# A nanobody against a Flavobacteriaceae single-strand binding protein

The target was a Flavobacteriaceae protein of the single-strand binding protein family, possibly just one domain of it. All structures and binding effects described here were computed, and none was measured.

Target sequence: MESIFISGNIGSDADVKQKSQDQFLIRFSLAATKKWIDPETGEQDSRTNWYTVFKRTKKHPQKLIDLLKKGHKVLVVGEPSYNVNTYGSGVKVEVLVNAKNIELQTFDKSDNSVSNNQNSGTDDDDLPF

Starting nanobody, 122 residues: QVQLQESGGGLVQAGGSLRLSCAASGNTLFIIADGWYRQAPGKERELVAGINFPGDIKYADSVKGRFTISRDNAKNTVYLQMNSLKPEDTAVYYCAVKNVDYPGSLVNYIYWGQGTQVTVSS

Backbone model:
């Protein structure tokens, strides 16, 4: 078993495509940003790693899609898959994530966050996230 | 089974411009990356420009500042705007896409176009 944990912000509203009558695949981008002070210049610097996250459901996941909006902070736990690209002498690795769990993270922990975690509109796929 | 239709190639004078298009159709559940590659006679195929789903873009050093890759997700189409063309840009240009499927786990497949000739005369 392989798992990756990514805390970050959603880069674009999630979209969904139906693969079959009982299979939907959700996709969104996830930005994990690290910030630091550059020791050479003394100025603030940052690096953002981008991930492509997929989640499978048996029913159309409208409540989950409504929660997965650009800018929302989430914790994703899932299985990584790697996509390697080359650019002349350079290499870029893209990480795809098959999400097992998606947890909405909010600073003020409003009632909306609690209600959203229940996700009662999804039949067989009423999962804890 | 993804089908790629390339267009926009041709003959152009040095300093001119061309716009290549690559439309993807068929089983395109989710395209996670698009790229333009080129191969000149007697040379290895090289990546010219790539764009991924989050919008991260990379260019070969030889085309930076002259070429621009973009994508229209609604049309499943990727474009390569080629400006300030040089004779050295003469090659067959191929589009490639990586598509994701989920037969039981995440898998990805790469698909290639048949290529379009770009010829830049001096």
């Amino acid at each position: 078993m392989e798992s990756i944990f990514i805390s970050g912000n959603i880069g674009s509203d999630a979209d969904v495509k139906q693969k079959s009558q009982d299979q939907f695949l959700i996709r969104f981008s996830l930005a994990a940003t690290k910030k630091w002070i550059d020791p050479e210049t003394g100025e603030q610097d940052s690096r953002t790693n981008w991930y492509t996250v997929f989640k499978r459901t048996k029913k159309h996941p409208q409540k989950l899609i409504d929660l997965l909006k650009k800018g929302h902070k989430v914790l994703v736990v899932g299985e990584p898959s790697y996509n390697v690209n080359t650019y002349g002498s350079g290499v870029k690795v893209e990480v795809l994530v098959n999400a097992k769990n998606i947890e909405l993270q909010t600073f003020d922990k409003s009632d909306n966050s609690v209600s959203n975690n229940q996700n009662s509109g999804t039949d067989d796929d009423d999962l804890p996230f | 089974q993804v089908q790629l239709q390339e267009s926009g190639g041709g003959l152009v004078q040095a300093g001119g411009s061309l716009r290549l298009s690559c439309a993807a159709s068929g089983n395109t559940l989710f395209i996670i990356a698009d790229g333009w590659y080129r191969q000149a006679p007697g040379k290895e195929r090289e990546l010219v420009a790539g764009i991924n789903f989050p919008g991260d873009i990379k260019y070969a050093d030889s085309v930076k500042g002259r070429f621009t890759i973009s994508r229209d997700n609604a049309k499943n189409t990727v474009y390569l705007q080629m400006n300030s063309l040089k004779p050295e840009d003469t090659a067959v240009y191929y589009c490639a896409v990586k598509n994701v499927d989920y037969p039981g786990s995440l898998v990805n497949y790469i698909y290639w176009g048949q290529g379009t000739q770009v010829t830049v005369s001096s």

Numbering runs sequentially along each chain and follows no antibody scheme. The nanobody lay mainly across the target's strands. In CDR1, Phe30 packed against target Val16, Lys17, Leu25, Arg27 and Phe54, while Ile32 met target Phe54 and Leu96. In CDR2, Phe53 and Pro54 covered the patch around target Ser29, Asn52 hydrogen-bonded to target Glu94, and Asp56 paired with target Lys92. CDR3 reached from target Lys19 to Asn83 and Asn85, and framework Leu47 rested on target Tyr87.

Each round made substitutions in the nanobody and compared the result with the parent, the best design up to that point.

## Round 1: Lys98Pro

Lys98Pro was predicted to destabilize the complex severely. This CDR3 lysine had hydrogen-bonded to target Asn83 and Asn85, and the variant could not be placed reliably. Proline cannot donate those bonds and may also have distorted the base of the loop.

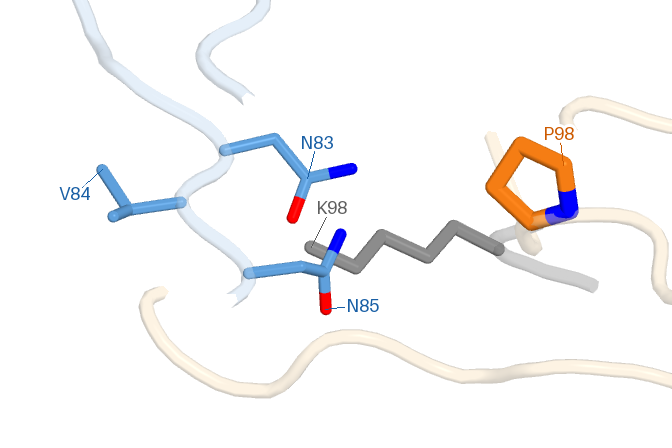
Lys98Pro near target Asn83, Val84 and Asn85, with the old side chain gray, the new one orange and target residues blue. These views use one predicted model apiece and draw its polar contacts as dashes; some don't hold up in repeat predictions, and the text doesn't count them.

## Round 2: Thr28Ser, Gly50Pro and Asp101Ile

Together, Thr28Ser, Gly50Pro and Asp101Ile were expected to reduce affinity sharply. In the parent, Thr28 had grazed target Lys17, Gly50 had grazed target Tyr87, and Asp101 had formed a salt bridge with target Lys19. No dependable binding mode emerged. Proline may have strained the start of CDR2, but the three effects could not be separated.

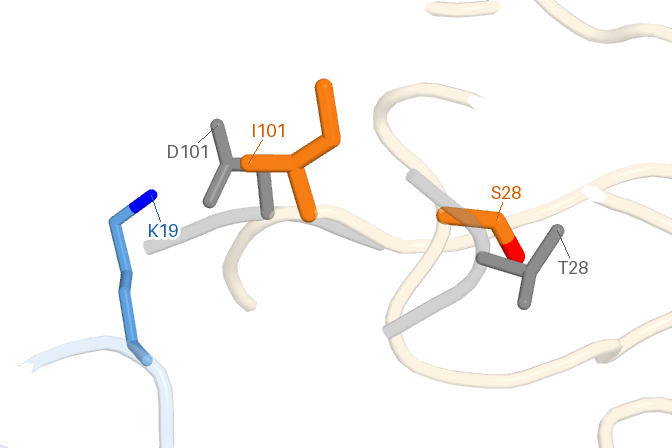
Thr28Ser and Asp101Ile, shown with target Lys19.

## Round 3: Leu29Glu, Ile31Ala and Tyr102Arg

The combination of Leu29Glu, Ile31Ala and Tyr102Arg was predicted to be harmless, though no improvement, so the parent stayed. Glu29 traded leucine's packing on target Lys19 for a backbone hydrogen bond to target Lys17. Ala31 kept the bond to target Arg27, which needed only its main chain. Arg102 merely brushed target Arg56, giving up the tyrosine's packing there and its bonds to target Lys19 and Asn98. The nanobody shifted, and its Val100 and Leu106 left target Phe54. The contacts did not explain why these losses cost so little.

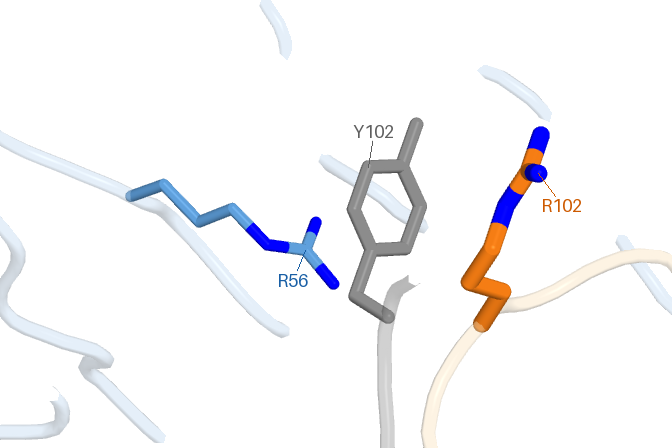
Tyr102Arg near target Arg56, with the old binder laid onto the new pose.

## Round 4: Leu29Arg, Pro54Ala and Leu106Tyr

Leu29Arg, Pro54Ala and Leu106Tyr were jointly predicted to be harmful. Each replaced a packing residue: Leu29 had lain on target Lys19, Pro54 on target Ser29 and Trp50, and Leu106 on target Phe54 and Asn98. The variant's position was too uncertain to assign blame.

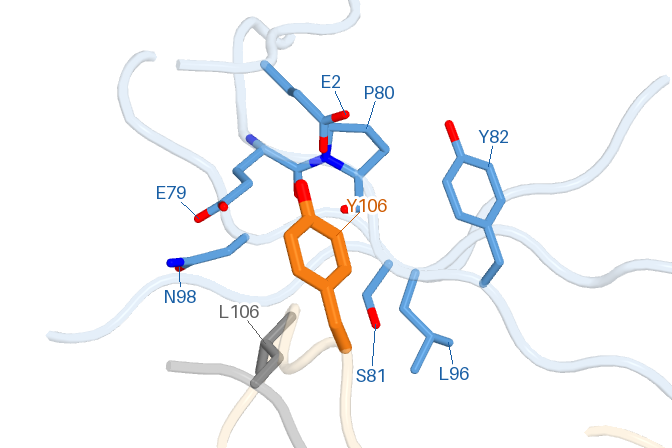
Leu106Tyr near target Ser81, Tyr82, Leu96 and Asn98, with the variant laid onto the earlier design's pose.

## Round 5: Phe53Ile and Lys98Arg

Pairing Phe53Ile with Lys98Arg was predicted to be very harmful, and gave no credible docking. The nanobody's Phe53 had spread over target Arg27, Phe28, Ser29 and Thr52, a surface that isoleucine might cover poorly. Arginine, despite keeping the charge, might not reproduce lysine's bonds to target Asn83 and Asn85. Either could have been responsible.

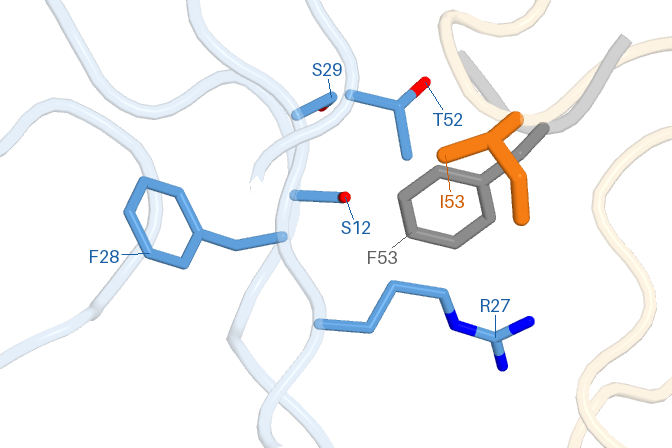
Phe53Ile beside target Arg27, Phe28, Ser29 and Thr52.

## Round 6: Phe53Ser, Pro54Gly and Tyr102Thr

A large drop in affinity was expected from Phe53Ser, Pro54Gly and Tyr102Thr, and the model found no convincing orientation. The set removed both CDR2 rings from around target Ser29, along with the tyrosine against target Arg56 and Asn98. Lost packing and a floppier CDR2 were plausible causes.

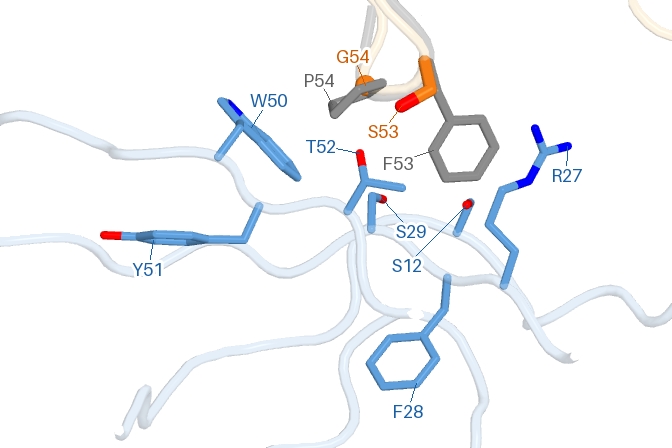
Phe53Ser and Pro54Gly near target Arg27, Ser29, Trp50 and Thr52, with the variant laid onto the earlier design's pose.

## Round 7: Thr28Tyr

Thr28Tyr was predicted to stabilize the complex, and the variant became the parent. Like the threonine, this CDR1 tyrosine made only glancing contact with target Lys17. An aromatic ring can lie along a lysine's hydrocarbon stem, but the contacts here did not account for the gain.

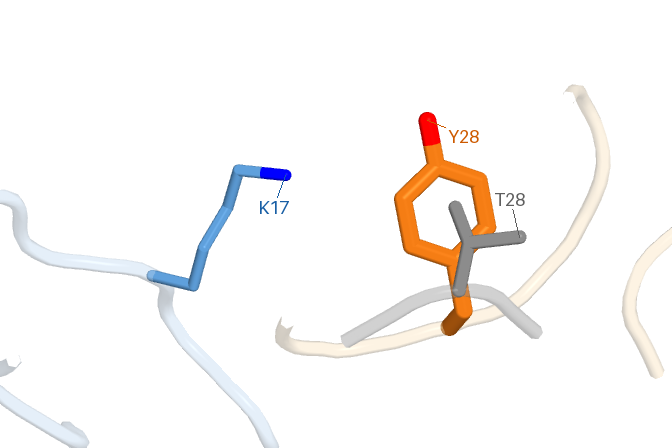
Thr28Tyr beside target Lys17.

## Round 8: Ile32Phe

Ile32Phe was predicted to be strongly destabilizing. Isoleucine had packed on target Phe54 and Leu96, whereas phenylalanine kept Leu96 but turned to target Thr52 and Glu94. The binder moved: its Pro103 gained packing, but its Leu29 lost a backbone bond to target Lys17, its Pro54 left target Ser29, and its Val100 left target Phe54. The ring was probably too bulky for the original fit.

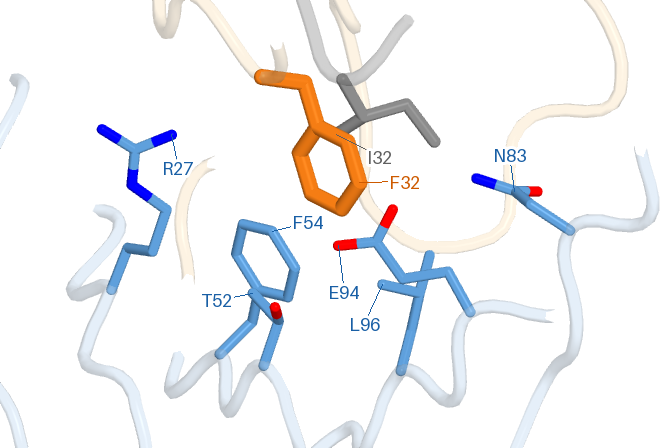
Ile32Phe among target Thr52, Phe54, Glu94 and Leu96.

## Round 9: Leu29Lys

On its own, Leu29Lys was expected to reduce affinity greatly. The leucine had packed on target Lys19 and bonded through its backbone to target Lys17, but the variant had no well-defined placement. Repulsion from those lysines seemed likely, consistent with the earlier sets, in which glutamate was tolerated here and arginine accompanied a predicted loss.

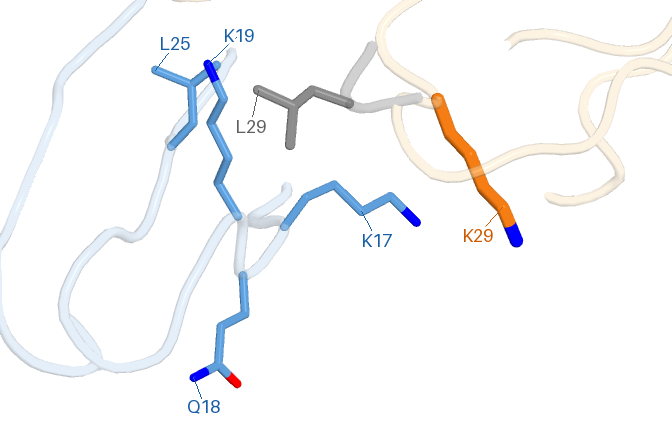
Leu29Lys near target Lys17, Gln18, Lys19 and Leu25.

## Round 10: Phe53Glu

The prediction for Phe53Glu was severe harm, with no trustworthy arrangement of the complex. Although glutamate might have paired with target Arg27, it could not replace a flat ring spanning that residue, Phe28, Ser29 and Thr52. Together with the isoleucine and serine variants, this single substitution suggested that broad aromatic packing mattered here.

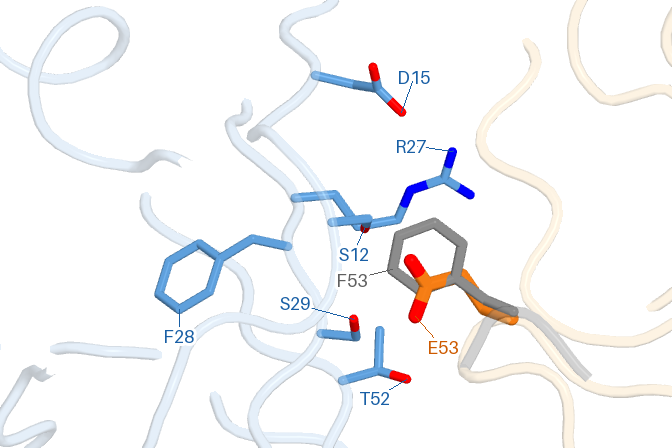
Phe53Glu near target Arg27, Phe28, Ser29 and Thr52, with the variant laid onto the earlier design's pose.

## Round 11: Leu29Ser, Ile31Gln and Asn108Gln

Leu29Ser, Ile31Gln and Asn108Gln were together predicted to destabilize the complex. Ser29 only skimmed target Lys17 and Leu25, losing leucine's backbone bond and packing, while Gln31 retained the main-chain bond to target Arg27. In CDR3, Gln108 exchanged a hydrogen bond to target Asn83 for one to the backbone of target Tyr82, and packed on target Asn83 and Leu96. The binder's Lys98 gained a bond to target Asn83, but its Tyr102 lost one to target Lys19. Losses around the target lysines may have outweighed the gains.

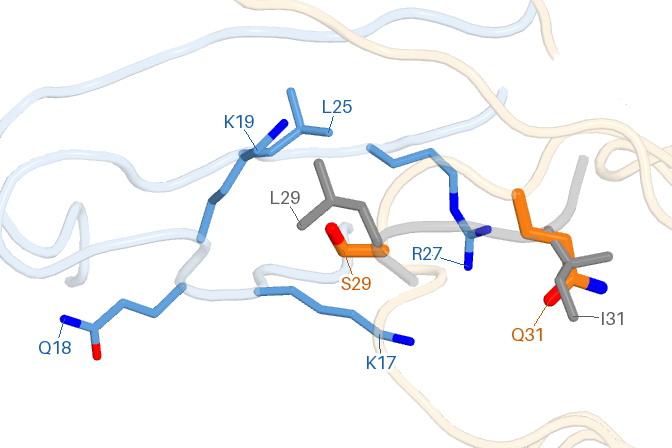
Leu29Ser and Ile31Gln near target Lys17, Lys19, Leu25 and Arg27.

## Round 12: Val100Phe

Val100Phe was expected to reduce affinity. The new CDR3 ring kept valine's contact with target Phe54 and added target Leu96. However, the binder's Leu106 came off target Phe54 and its Tyr102 lost a hydrogen bond to target Asn98, suggesting that the extra bulk crowded its neighbors.

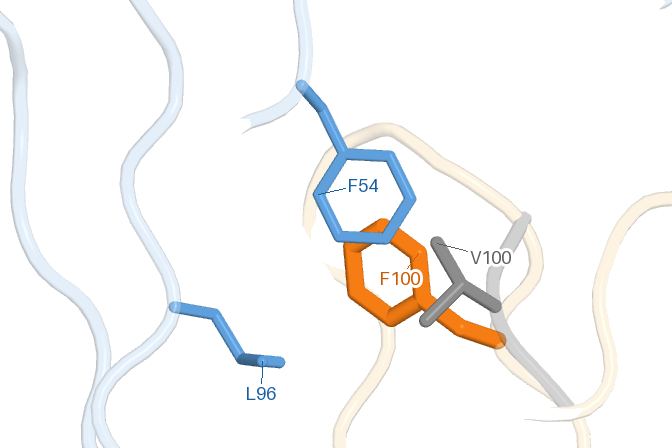
Val100Phe against target Phe54 and Leu96.

## Round 13: Pro54Lys, Tyr102Asp and Asn108Arg

Introducing Pro54Lys, Tyr102Asp and Asn108Arg was predicted to destabilize the complex heavily. Charges replaced the proline on target Ser29 and Trp50, the tyrosine on target Leu25, Arg56 and Asn98, and the asparagine bonded to target Asn83. Burying charge at such sites can be costly, but without a reliable structure no culprit could be identified.

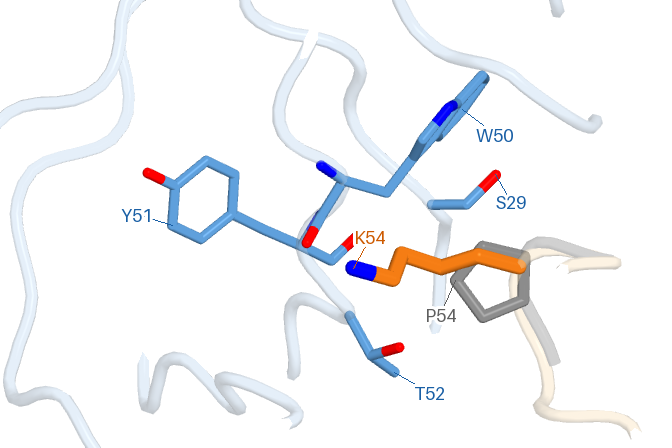
Pro54Lys near target Ser29, Trp50, Tyr51 and Thr52, with the variant laid onto the earlier design's pose.

## Round 14: Phe30Trp

Phe30Trp was predicted to be harmless but no better, and was not kept. Tryptophan covered the same target residues as phenylalanine: Asp15, Val16, Lys17, Leu25, Arg27 and Phe54. Elsewhere, the binder's Tyr28 gained contact with target Lys19 and its Lys98 with target Asn83, while its Leu29 and Tyr102 lost interactions with target Lys19. The site apparently had room for either ring.

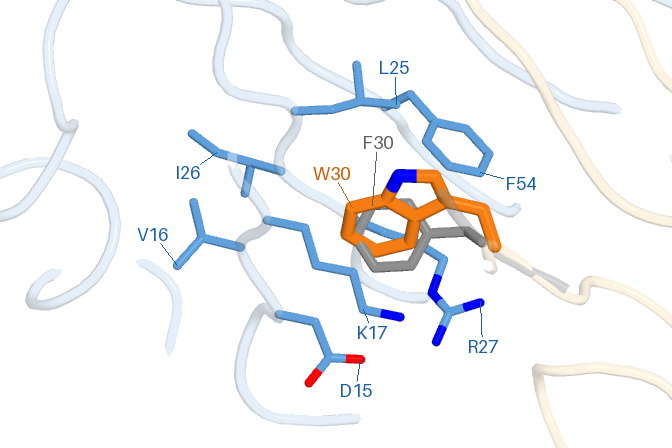
Phe30Trp among target Val16, Lys17, Leu25, Arg27 and Phe54.

## Round 15: Ala33Val, Asp101Glu and Asn108Thr

Ala33Val, Asp101Glu and Asn108Thr were expected to enhance affinity greatly, and all three passed into the new parent. Val33 packed on target Glu94, where alanine had made no steady contact, and Glu101 preserved the salt bridge to target Lys19. Thr108 gave up the hydrogen bond to target Asn83, touching it and Leu96 only lightly. The binder's Lys98 now packed on and bonded to target Asn83, and also bonded to the backbone of target Val84. Added packing and a better-seated lysine may both have helped, though no substitution could be credited alone.

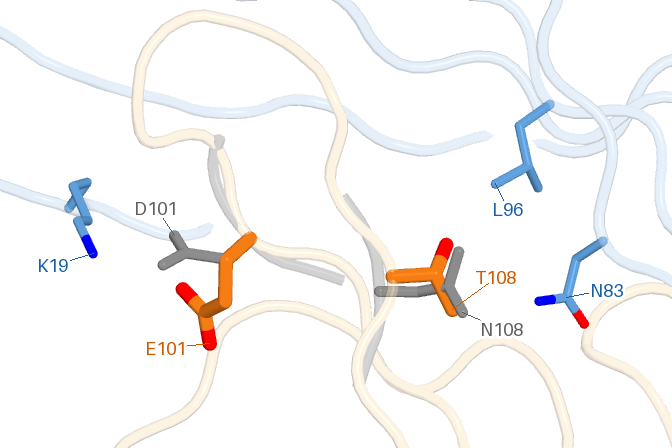
Asn108Thr and Asp101Glu with target Lys19, Asn83 and Leu96.

## Round 16: Glu101Tyr and Pro103Tyr

The pair Glu101Tyr and Pro103Tyr was predicted to be helpful and was carried forward. Tyr101 gave up the salt bridge to target Lys19, and both tyrosines only grazed that lysine, whereas Pro103 had made no steady contact at all. The binder's Tyr28 settled onto target Lys17 and Lys19 as its Leu29 withdrew, its Phe30 left target Asp15, and framework Ala60 reached target Tyr87. The benefit may have been indirect, and the salt bridge appeared dispensable in this setting.

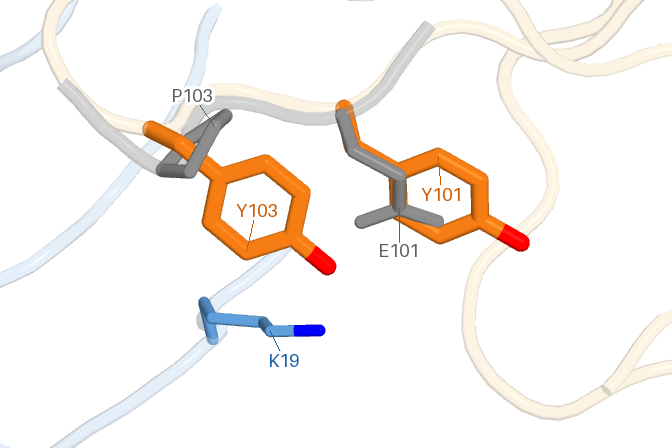
Glu101Tyr and Pro103Tyr near target Lys19.

## Round 17: Gly50Ile

Gly50Ile was predicted to be harmful. Where glycine had just touched target Tyr87, isoleucine packed on target Asn85 and Lys92. Framework Leu47 then lost target Asn85, and Ala60 lost target Tyr87. The side chain may have propped this edge of the interface apart.

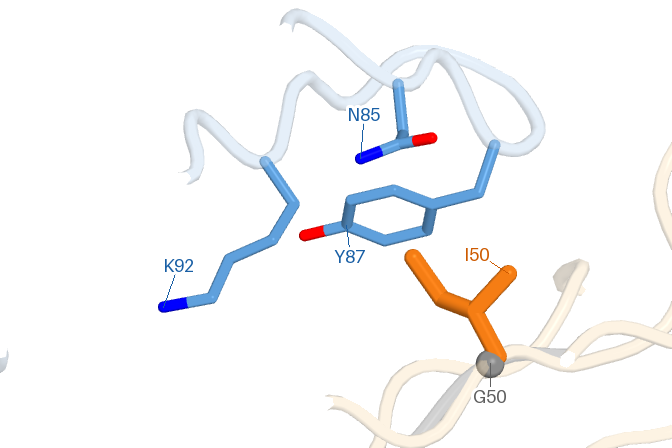
Gly50Ile among target Asn85, Tyr87 and Lys92.

## Round 18: Phe30Asp

Lower affinity was expected for Phe30Asp. Aspartate formed a salt bridge with target Lys19 but abandoned the ring's packing on target Lys17, Leu25, Arg27 and Phe54. The binder's Asn27 and Leu29 found new contacts, while its Tyr28 left both target lysines and its Tyr102 left target Leu25. An ion pair was apparently a poor trade for an aromatic ring.

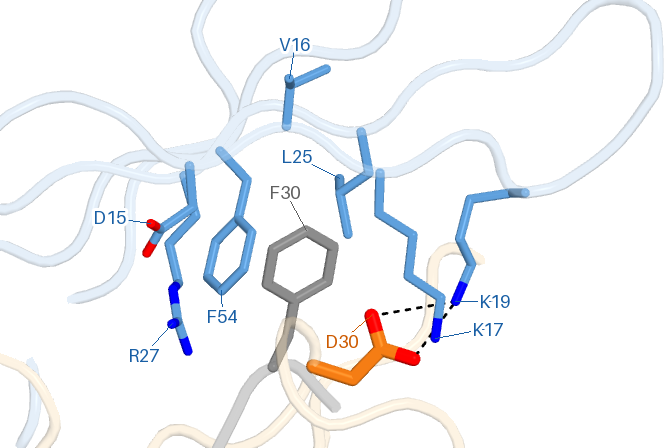
Phe30Asp near target Lys17, Lys19, Leu25, Arg27 and Phe54.

## The resulting design

The best design came from round 16 and differed from the start by Thr28Tyr, Ala33Val, Asp101Tyr, Pro103Tyr and Asn108Thr. It was predicted to form a much more stable complex than the starting nanobody, with a confidently modelled interface.

Final sequence: QVQLQESGGGLVQAGGSLRLSCAASGNYLFIIVDGWYRQAPGKERELVAGINFPGDIKYADSVKGRFTISRDNAKNTVYLQMNSLKPEDTAVYYCAVKNVYYYGSLVTYIYWGQGTQVTVSS

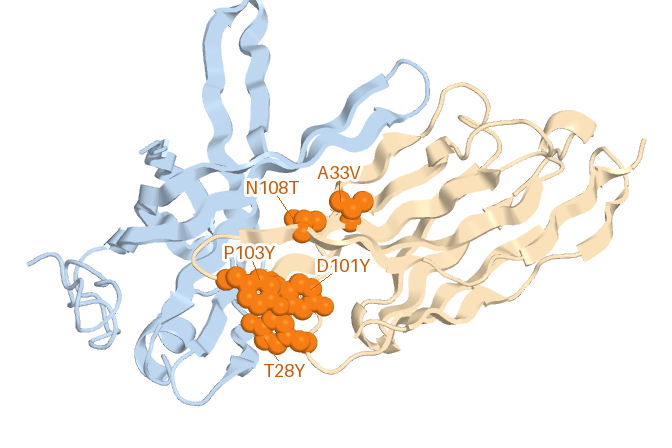
The whole final complex, with the target pale blue, the binder pale orange and side chains that differ from the start as orange spheres.

## What the target wants

The predictions favored aromatic rings at two binder positions: phenylalanine or tryptophan at 30, over target Leu25, Arg27 and Phe54, and phenylalanine at 53, over target Arg27, Ser29 and Thr52. Around target Phe54 and Leu96 they favored the smaller aliphatic side chains of the binder's Ile32 and Val100, with Leu106 packed alongside. The polar contacts to preserve were binder Lys98 with target Asn83 and Asn85 and, though never varied, binder Asn52 with target Glu94 and binder Asp56 with target Lys92. Binder position 31 bonded through its backbone with every side chain modelled there.

Tyrosine was favored at binder position 28, beside target Lys17 and Lys19. Val33, Thr108, Tyr101 and Tyr103 were supported only in combination, and the binder's Pro54 was replaced only within unfavorable sets. The predictions argued against positive charge at binder position 29, acids in place of the rings at 30 and 53, phenylalanine at 32 or 100, bulk at 50, and proline at 98. New contacts tended not to pay when they came at the expense of neighbors already well seated.